Designing a Minibinder Against Adenylyl-Sulfate Kinase

The target is adenylyl-sulfate kinase, an enzyme of sulfate activation. The site on it spans helices, a strand and nearby loops, and mixes hydrophobic side chains with charged ones.

The target sequence is: MERKQASCYWITGLSGSGKTTLSTFLADHVRSSGRAVVQLDGDELRGVLATDAYTREERIAIGMRYSRLCKLIASQGIDVVIGVIGLFEEIHRWNRENIPGYIEVFIDTPMDELQRRDPKGIYARAQSGNISNVAGVDLEVDYPADPHIHLRWEEGKEVHIMTAELVEKIASC

The starting binder, a helical protein of 64 residues, is: DDPDEDAELFLMVAEYMKKNGKSREDIRDFFKAFKKFAKENGLSFSEIKKLLKKIKKSFLFYFR

Predicted complex (target, then binder):
Amino acid sequence: MERKQASCYWITGLSGSGKTTLSTFLADHVRSSGRAVVQLDGDELRGVLATDAYTREERIAIGMRYSRLCKLIASQGIDVVIGVIGLFEEIHRWNRENIPGYIEVFIDTPMDELQRRDPKGIYARAQSGNISNVAGVDLEVDYPADPHIHLRWEEGKEVHIMTAELVEKIASC
Amino acid sequence: DDPDEDAELFLMVAEYMKKNGKSREDIRDFFKAFKKFAKENGLSFSEIKKLLKKIKKSFLFYFR
Repeated sequence: MERKQASCYWITGLSGSGKTTLSTFLADHVRSSGRAVVQLDGDELRGVLATDAYTREERIAIGMRYSRLCKLIASQGIDVVIGVIGLFEEIHRWNRENIPGYIEVFIDTPMDELQRRDPKGIYARAQSGNISNVAGVDLEVDYPADPHIHLRWEEGKEVHIMTAELVEKIASC
Repeated sequence: DDPDEDAELFLMVAEYMKKNGKSREDIRDFFKAFKKFAKENGLSFSEIKKLLKKIKKSFLFYFR
């Protein structure tokens, strides 16, 4: 029996953009099609792979660990869905070159909408000076130049529309 | 760190792979690659166990 090439869905976006929701939906969708899938989350992986990393350089180093883990899993014919900030050009380039079946999904939500949502209170705490090195605020990021799937939030665009768009666009990959 | 729990976790991941049509060689290759990954990233036993638990959780959710 020949192994089918696995897909690695790198779901990237700023904090509060809906990465976890879309990742969970996509992982469930992949499972319903009968494929083995591992869902990973950048916040949970930080707790496991345990280096406090807040500077751009430190976050790139940790993100590369996530990329290597994704490659390990995908190379065994198991689909990967990872929700991660991971907005660094060096990581995106490595993934394209090194992860078989890599599919880059960018959730593009404007900062004013992220600040309005602020489900974890991260942006409010950054604004009050209680935390620093927040991606897209005081920590510089690189938005994907040419993601395979670009999901743009717009006023009135509910999450179920975003998930439907994600599934439709994955079918075209 | 409970060695019986660690062995049980390893066997559960391997059993999941077997149920999904992965050969004994596929399973061996996965854990060989996983050990290499852990070494390259300097993971402690505790970190390895936590990572395998997250991988196992994803697999168990698949079988629901």

All structures and binding changes here are computed predictions, not measurements.

At the start, the binder's second helix lays F30, A33, F34 and F37 around target L72, while its third helix runs past target V48, E44, V38 and R31. Each variant is built on the running best and compared with it.

We begin with F30K + E47R. Binder F30 rests on target L72 and Q76, while E47, in the third helix, only grazes target V48, L49 and A50. The pair is predicted to weaken binding and is set aside. The variant cannot be placed reliably on the target, so its contacts are unknown. Putting a charge where a ring covered a leucine is a plausible cost, but the substitutions are not tested separately.

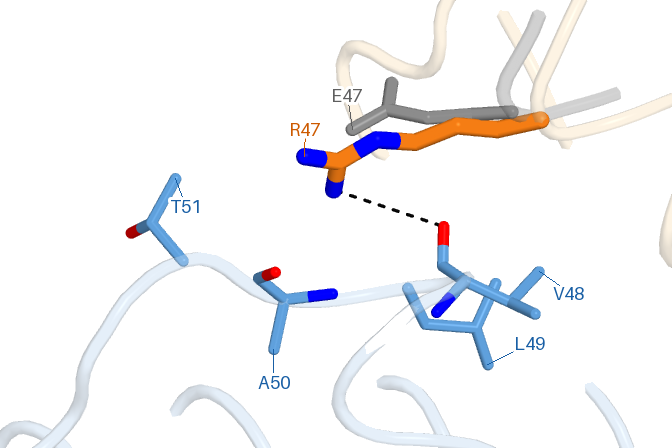
E47R beside target V48, L49, A50 and T51, with the old side chain gray, the new one orange and target residues blue. Throughout, dashed lines are the polar contacts of just the one model drawn; some don't hold up in repeat predictions, and the text doesn't count them.

Next comes Y16W + D26S. Binder Y16, in the first helix, has no consistent target partner, and D26, in the second, forms a salt bridge with target R3. The predicted outcome is essentially no change in affinity, so the starting design stays. W16 reaches target A36 and I78, but S26 gives up the salt bridge, and binder A33 and F59 each lose a contact. Gains and losses may simply cancel.

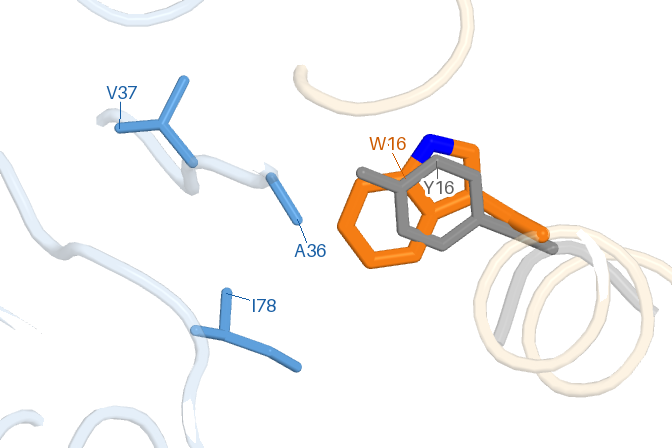
Y16W with target A36, V37 and I78.

F30L + F34P replaces two second-helix rings that both lie against target L72. Should the binder carry these substitutions, its affinity is expected to fall, and neither is kept. No dependable bound arrangement emerges. Proline lacks the backbone NH that a helix uses for hydrogen bonding, so distortion is a reasonable suspect, along with the loss of aromatic surface.

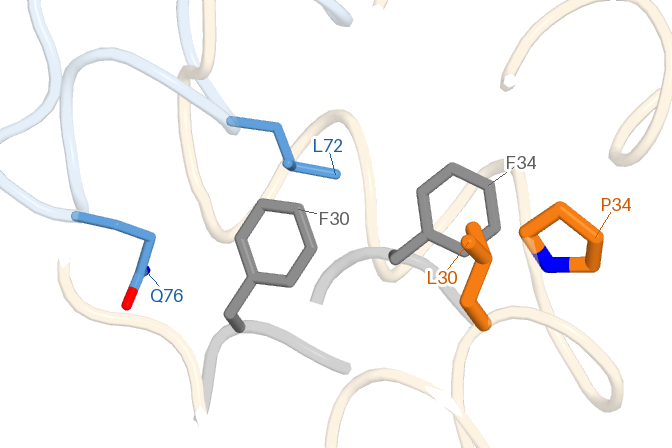
F30L + F34P laid onto the earlier design's pose, with target L72 and Q76.

Now consider N41E + L60K. Binder N41, in the second helix, hydrogen-bonds to target R65, while L60, in the third, makes no lasting contact. With this pair adopted, the target is predicted to be held far more tightly, and the variant becomes the running best. E41 forms salt bridges with both target R65 and R68, and K60 still has no regular partner. A carboxylate suits two neighboring arginines, which makes E41 the likelier source of the gain, although no variant isolates it.

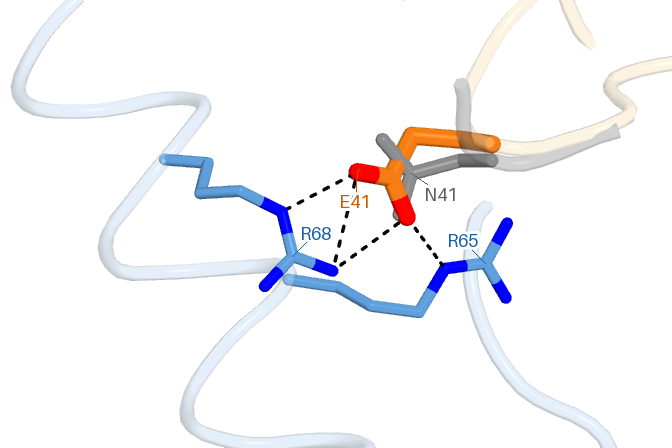
N41E with target R65 and R68.

In K22F + Y62S, the binder's outgoing loop lysine hydrogen-bonds to the backbone of target Q76 and G77, and its third-helix tyrosine leans on target R31. The modelled complex is tighter than with the running best, so both substitutions carry forward. F22 settles against target R3, A36, G77 and I78, and binder F30 and F59 pick up target I78 and V37, respectively. S62 makes no consistent contact. Covering the nonpolar patch around A36 and I78 probably outweighs what is given up.

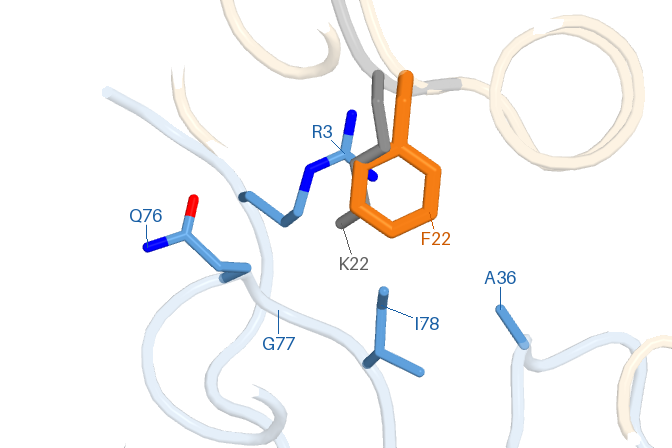
K22F among target R3, A36, Q76, G77 and I78.

Take M17Y + K50S. Binder M17, in the first helix, just brushes target I78, and K50, in the third, lies against target V48. These substitutions weaken predicted binding and are dropped. Y17 makes fuller contact with I78, but binder N20, F22 and F30 each lose a contact in that area, and S50 hardly reaches V48. The tyrosine may crowd its neighbors, while serine lacks the carbon chain that lets lysine cover a valine.

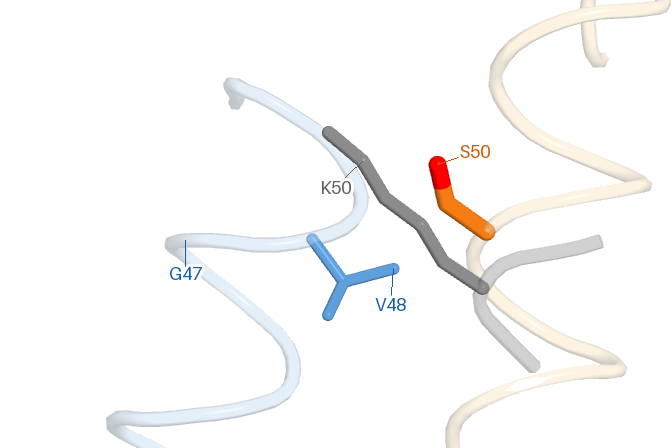
K50S with target G47 and V48.

A33W + S58W changes two small residues. Binder A33 sits at the edge of target L72 and Q76, while S58, in the third helix, touches target V38 and hydrogen-bonds with R31 and the Q39 backbone. The predicted outcome is a large loss of affinity, and the running best stands. The tryptophans contact L72 and V38, respectively, but the serine's hydrogen bonds vanish, as does the salt bridge from binder K54 to target E44. The rings may be too bulky for the helices to sit close.

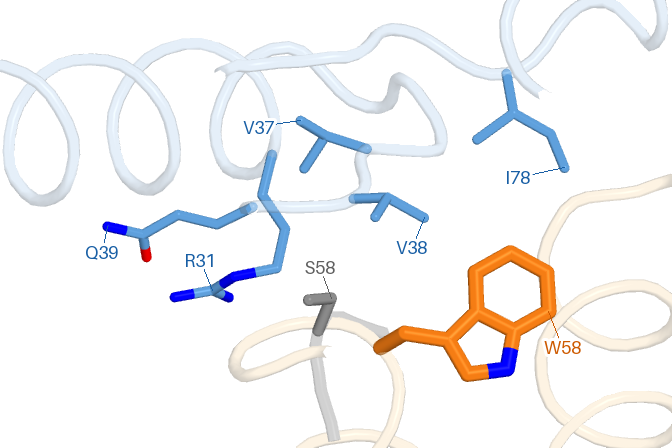
S58W with target R31, V37, V38, Q39 and I78.

K54I + F59L alters the third helix. Binder K54 touches target L40 and pairs with E44, and F59 contacts target V37, V38 and I78. Should the binder carry both substitutions, its affinity is expected to rise, making this the running best. I54 rests against E44, and L59 retains only V38. The contacts do not explain the gain, though it suggests that a salt bridge from position 54 is dispensable.

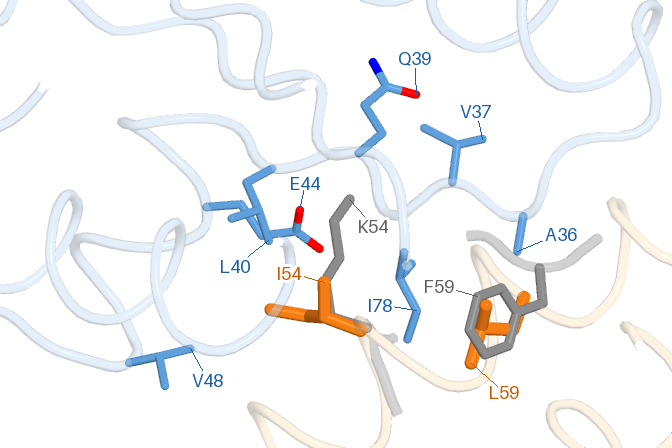
K54I + F59L with target A36, V37, Q39, L40, E44, V48 and I78.

Turn to F22Y + E47D. Binder F22 covers target R3, A36, G77 and I78, whereas E47 only skims target V48. With these substitutions, the target is predicted to be held far more weakly, so they are left behind. Y22 trades the ring's packing for a hydrogen bond to the G77 backbone, and D47 remains peripheral. The added hydroxyl needs a polar partner and may draw the ring off its patch. Aspartate, a poorer helix former than glutamate, could also contribute.

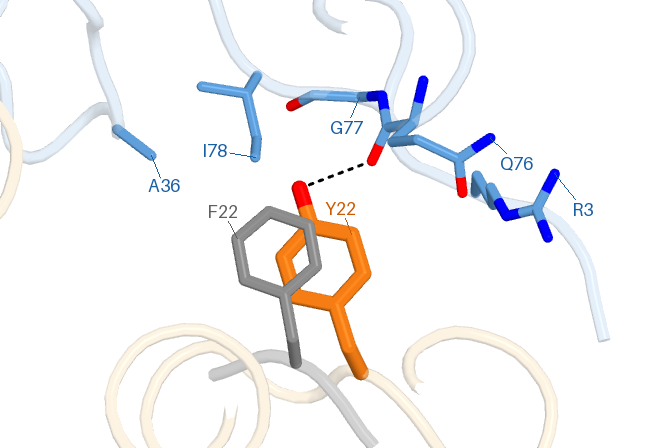
F22Y among target R3, A36, Q76, G77 and I78.

In N20L + I54L, the binder's first-helix asparagine touches target A36 and has a backbone hydrogen bond with R3, and its isoleucine lies on target E44. The computed complex is tighter than with the running best, and both leucines are kept. L20 stays on A36 without the hydrogen bond, while L54 spans E44 and target V48. Leucine favors helices more than either residue it replaces, and the extra hydrophobic contact probably helps too.

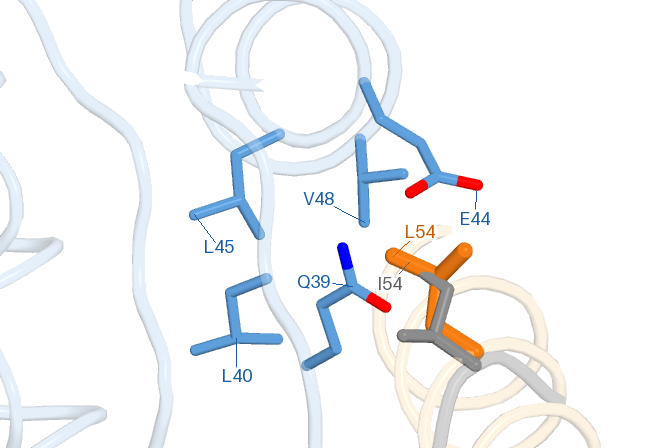
I54L with target Q39, L40, E44, L45 and V48.

F22W + L54N replaces the binder's ring on the target A36 and I78 patch and its leucine on target E44 and V48. The pair greatly weakens predicted binding and is not retained. W22 keeps the same packing partners and adds a hydrogen bond to the target Q76 backbone, but N54 loses V48 and only grazes Q39 and E44. The contacts point toward the loss of leucine, although a cost from the larger ring cannot be excluded.

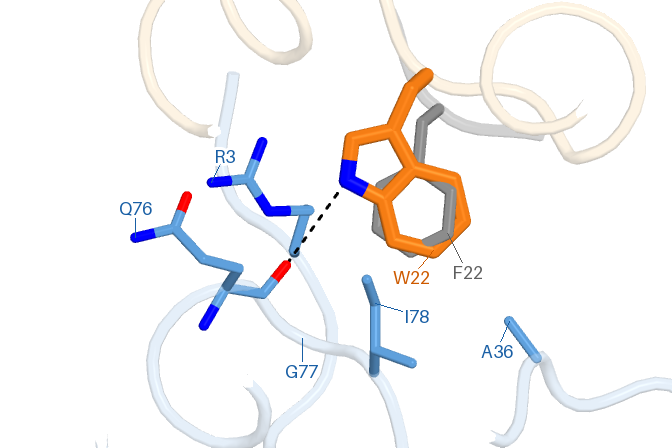
F22W among target R3, A36, Q76, G77 and I78.

F30Y + E41D returns to the second helix. Binder F30 now lies against target Q76 and I78, and E41 bridges target R65 and R68. The prediction is a large loss of affinity, so the running best is unchanged. D41 keeps both salt bridges, Y30 shifts from I78 to target L72, and binder F22 loses target A36 and G77. The hydroxyl may unsettle the hydrophobic cluster, or the shorter acid may pull the helix out of position. Chemically similar residues need not be interchangeable.

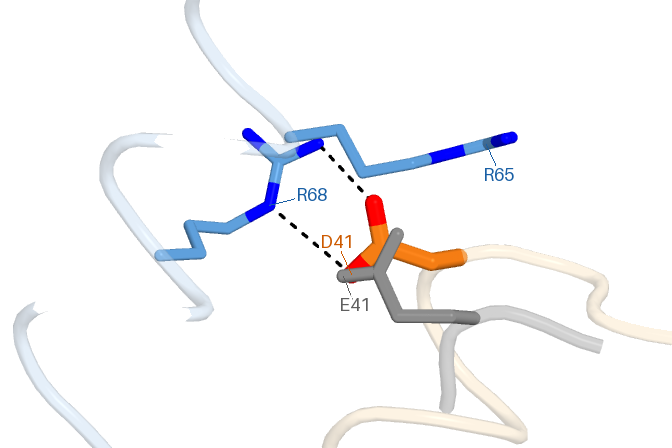
E41D with target R65 and R68.

With F30N + S58D, we change that same ring on target Q76 and I78, together with the serine that hydrogen-bonds to target R31 and the backbone of V37 and Q39. Should the binder carry this pair, its affinity is expected to fall, and it is passed over. N30 touches only Q76, and binder F22 loses much of its patch. D58 has a backbone-to-backbone bond with Q39 but sits near target E44. Charge repulsion and reduced hydrophobic cover are both plausible causes.

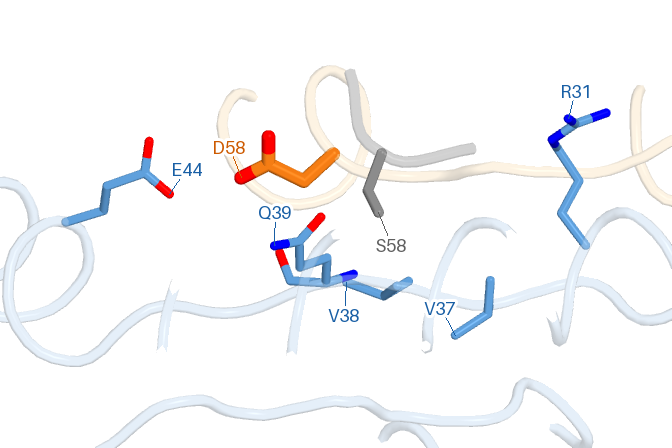
S58D with target R31, V37, V38, Q39 and E44.

Consider L20E + D29T. Binder L20 rests on target A36, and D29, in the second helix, scarcely meets target Q76. If the pair is adopted, the predicted hold on the target is far weaker, so neither carries forward. E20 still touches A36 and adds hydrogen bonds with it and target R3, while T29 stays marginal. However, binder F22 loses A36, and F30 loses target I78 and its hydrogen bond with Q76. A charge beside this nonpolar cluster may cost more than the new bonds repay.

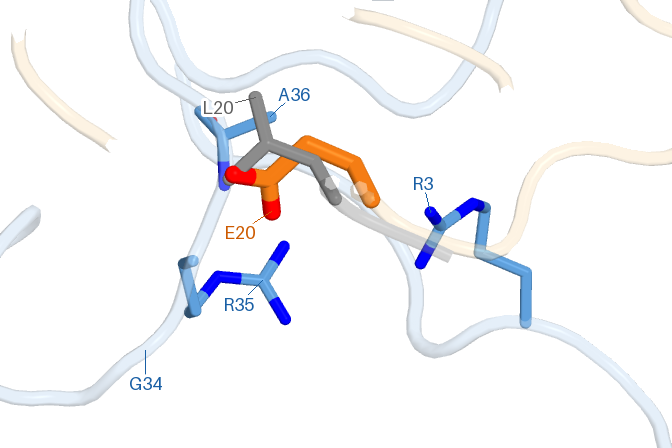
L20E with target R3, G34, R35 and A36.

G21Y + L43K changes two binder loops. G21 makes a backbone hydrogen bond with target R3, and L43 sits against target L49. The modelled complex is far looser than with the running best, which remains in place. Y21 keeps the bond without adding packing. K43 hydrogen-bonds to the L49 backbone but brings positive charge next to target R65, and binder F30 and E41 lose backbone hydrogen bonds. Repulsion is a likely factor, and the loop may also need glycine's flexibility.

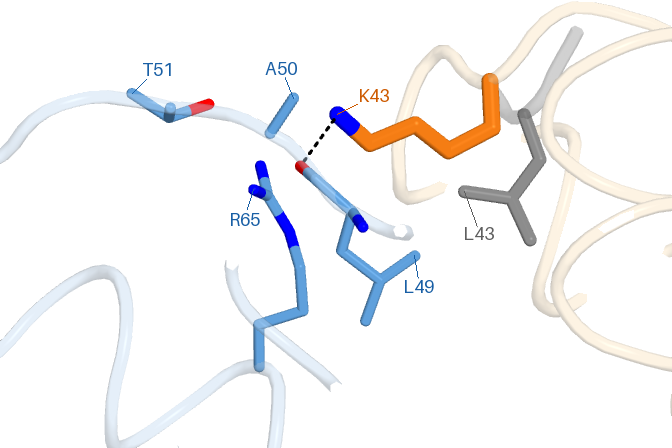
L43K with target L49, A50, T51 and R65.

In L43Y + S62H, the binder's leucine again starts on target L49, and its serine lightly touches target R31. The pair leaves predicted binding about unchanged and is not taken up. Y43 contacts L49 and target R65, while H62 lies on R31 and target A36 and hydrogen-bonds to the V37 backbone. Binder E41 loses some contact with R65, which may offset these additions.

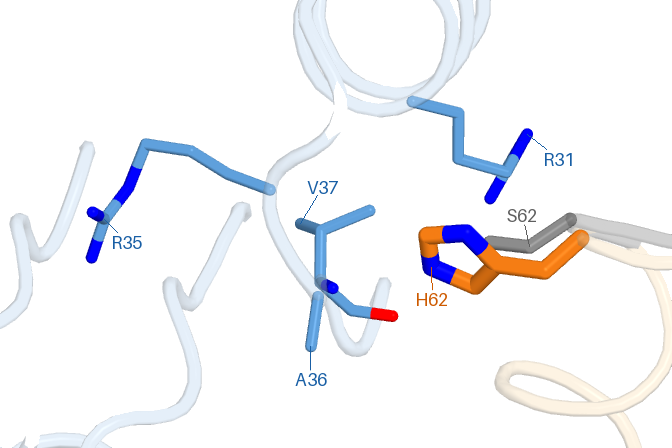
S62H with target R31, R35, A36 and V37.

The best design overall is the one reached with N20L + I54L. Relative to the start it carries N20L + K22F + N41E + K54L + F59L + L60K + Y62S, and it is predicted to bind far more tightly, with a confidently modelled interface.

Its sequence is: DDPDEDAELFLMVAEYMKKLGFSREDIRDFFKAFKKFAKEEGLSFSEIKKLLKLIKKSLKFSFR

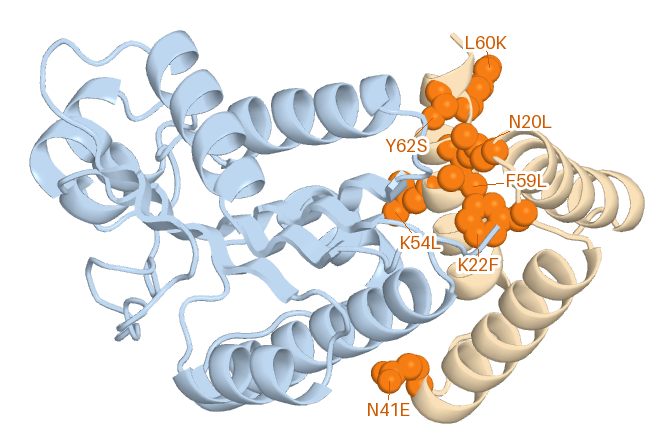
The whole final complex, with the target pale blue, the binder pale orange and side chains that differ from the start as orange spheres.

What does this target want from a binder? The predictions favor hydrophobic cover over target A36 and I78, supplied by binder L20, F22 and F30, and a glutamate at binder position 41 facing target R65 and R68. Binder F37, never varied, covers target L69 and L72. Along the third helix, they favor leucine at 54 against target V48, a small hydrogen-bonding serine at 58 beside the target strand, and leucine at 59 on target V38. Binder position 43 appears to accept leucine or tyrosine against target L49.

The predictions argue against more polar replacements for binder F30, a hydroxyl on the ring at 22, an acid at 20 and bulk at 58. They also disfavor like charges beside target R65 or E44. Because the substitutions come in pairs, these preferences are inferences, but they share a theme: a new contact must be weighed against the packing it disturbs elsewhere.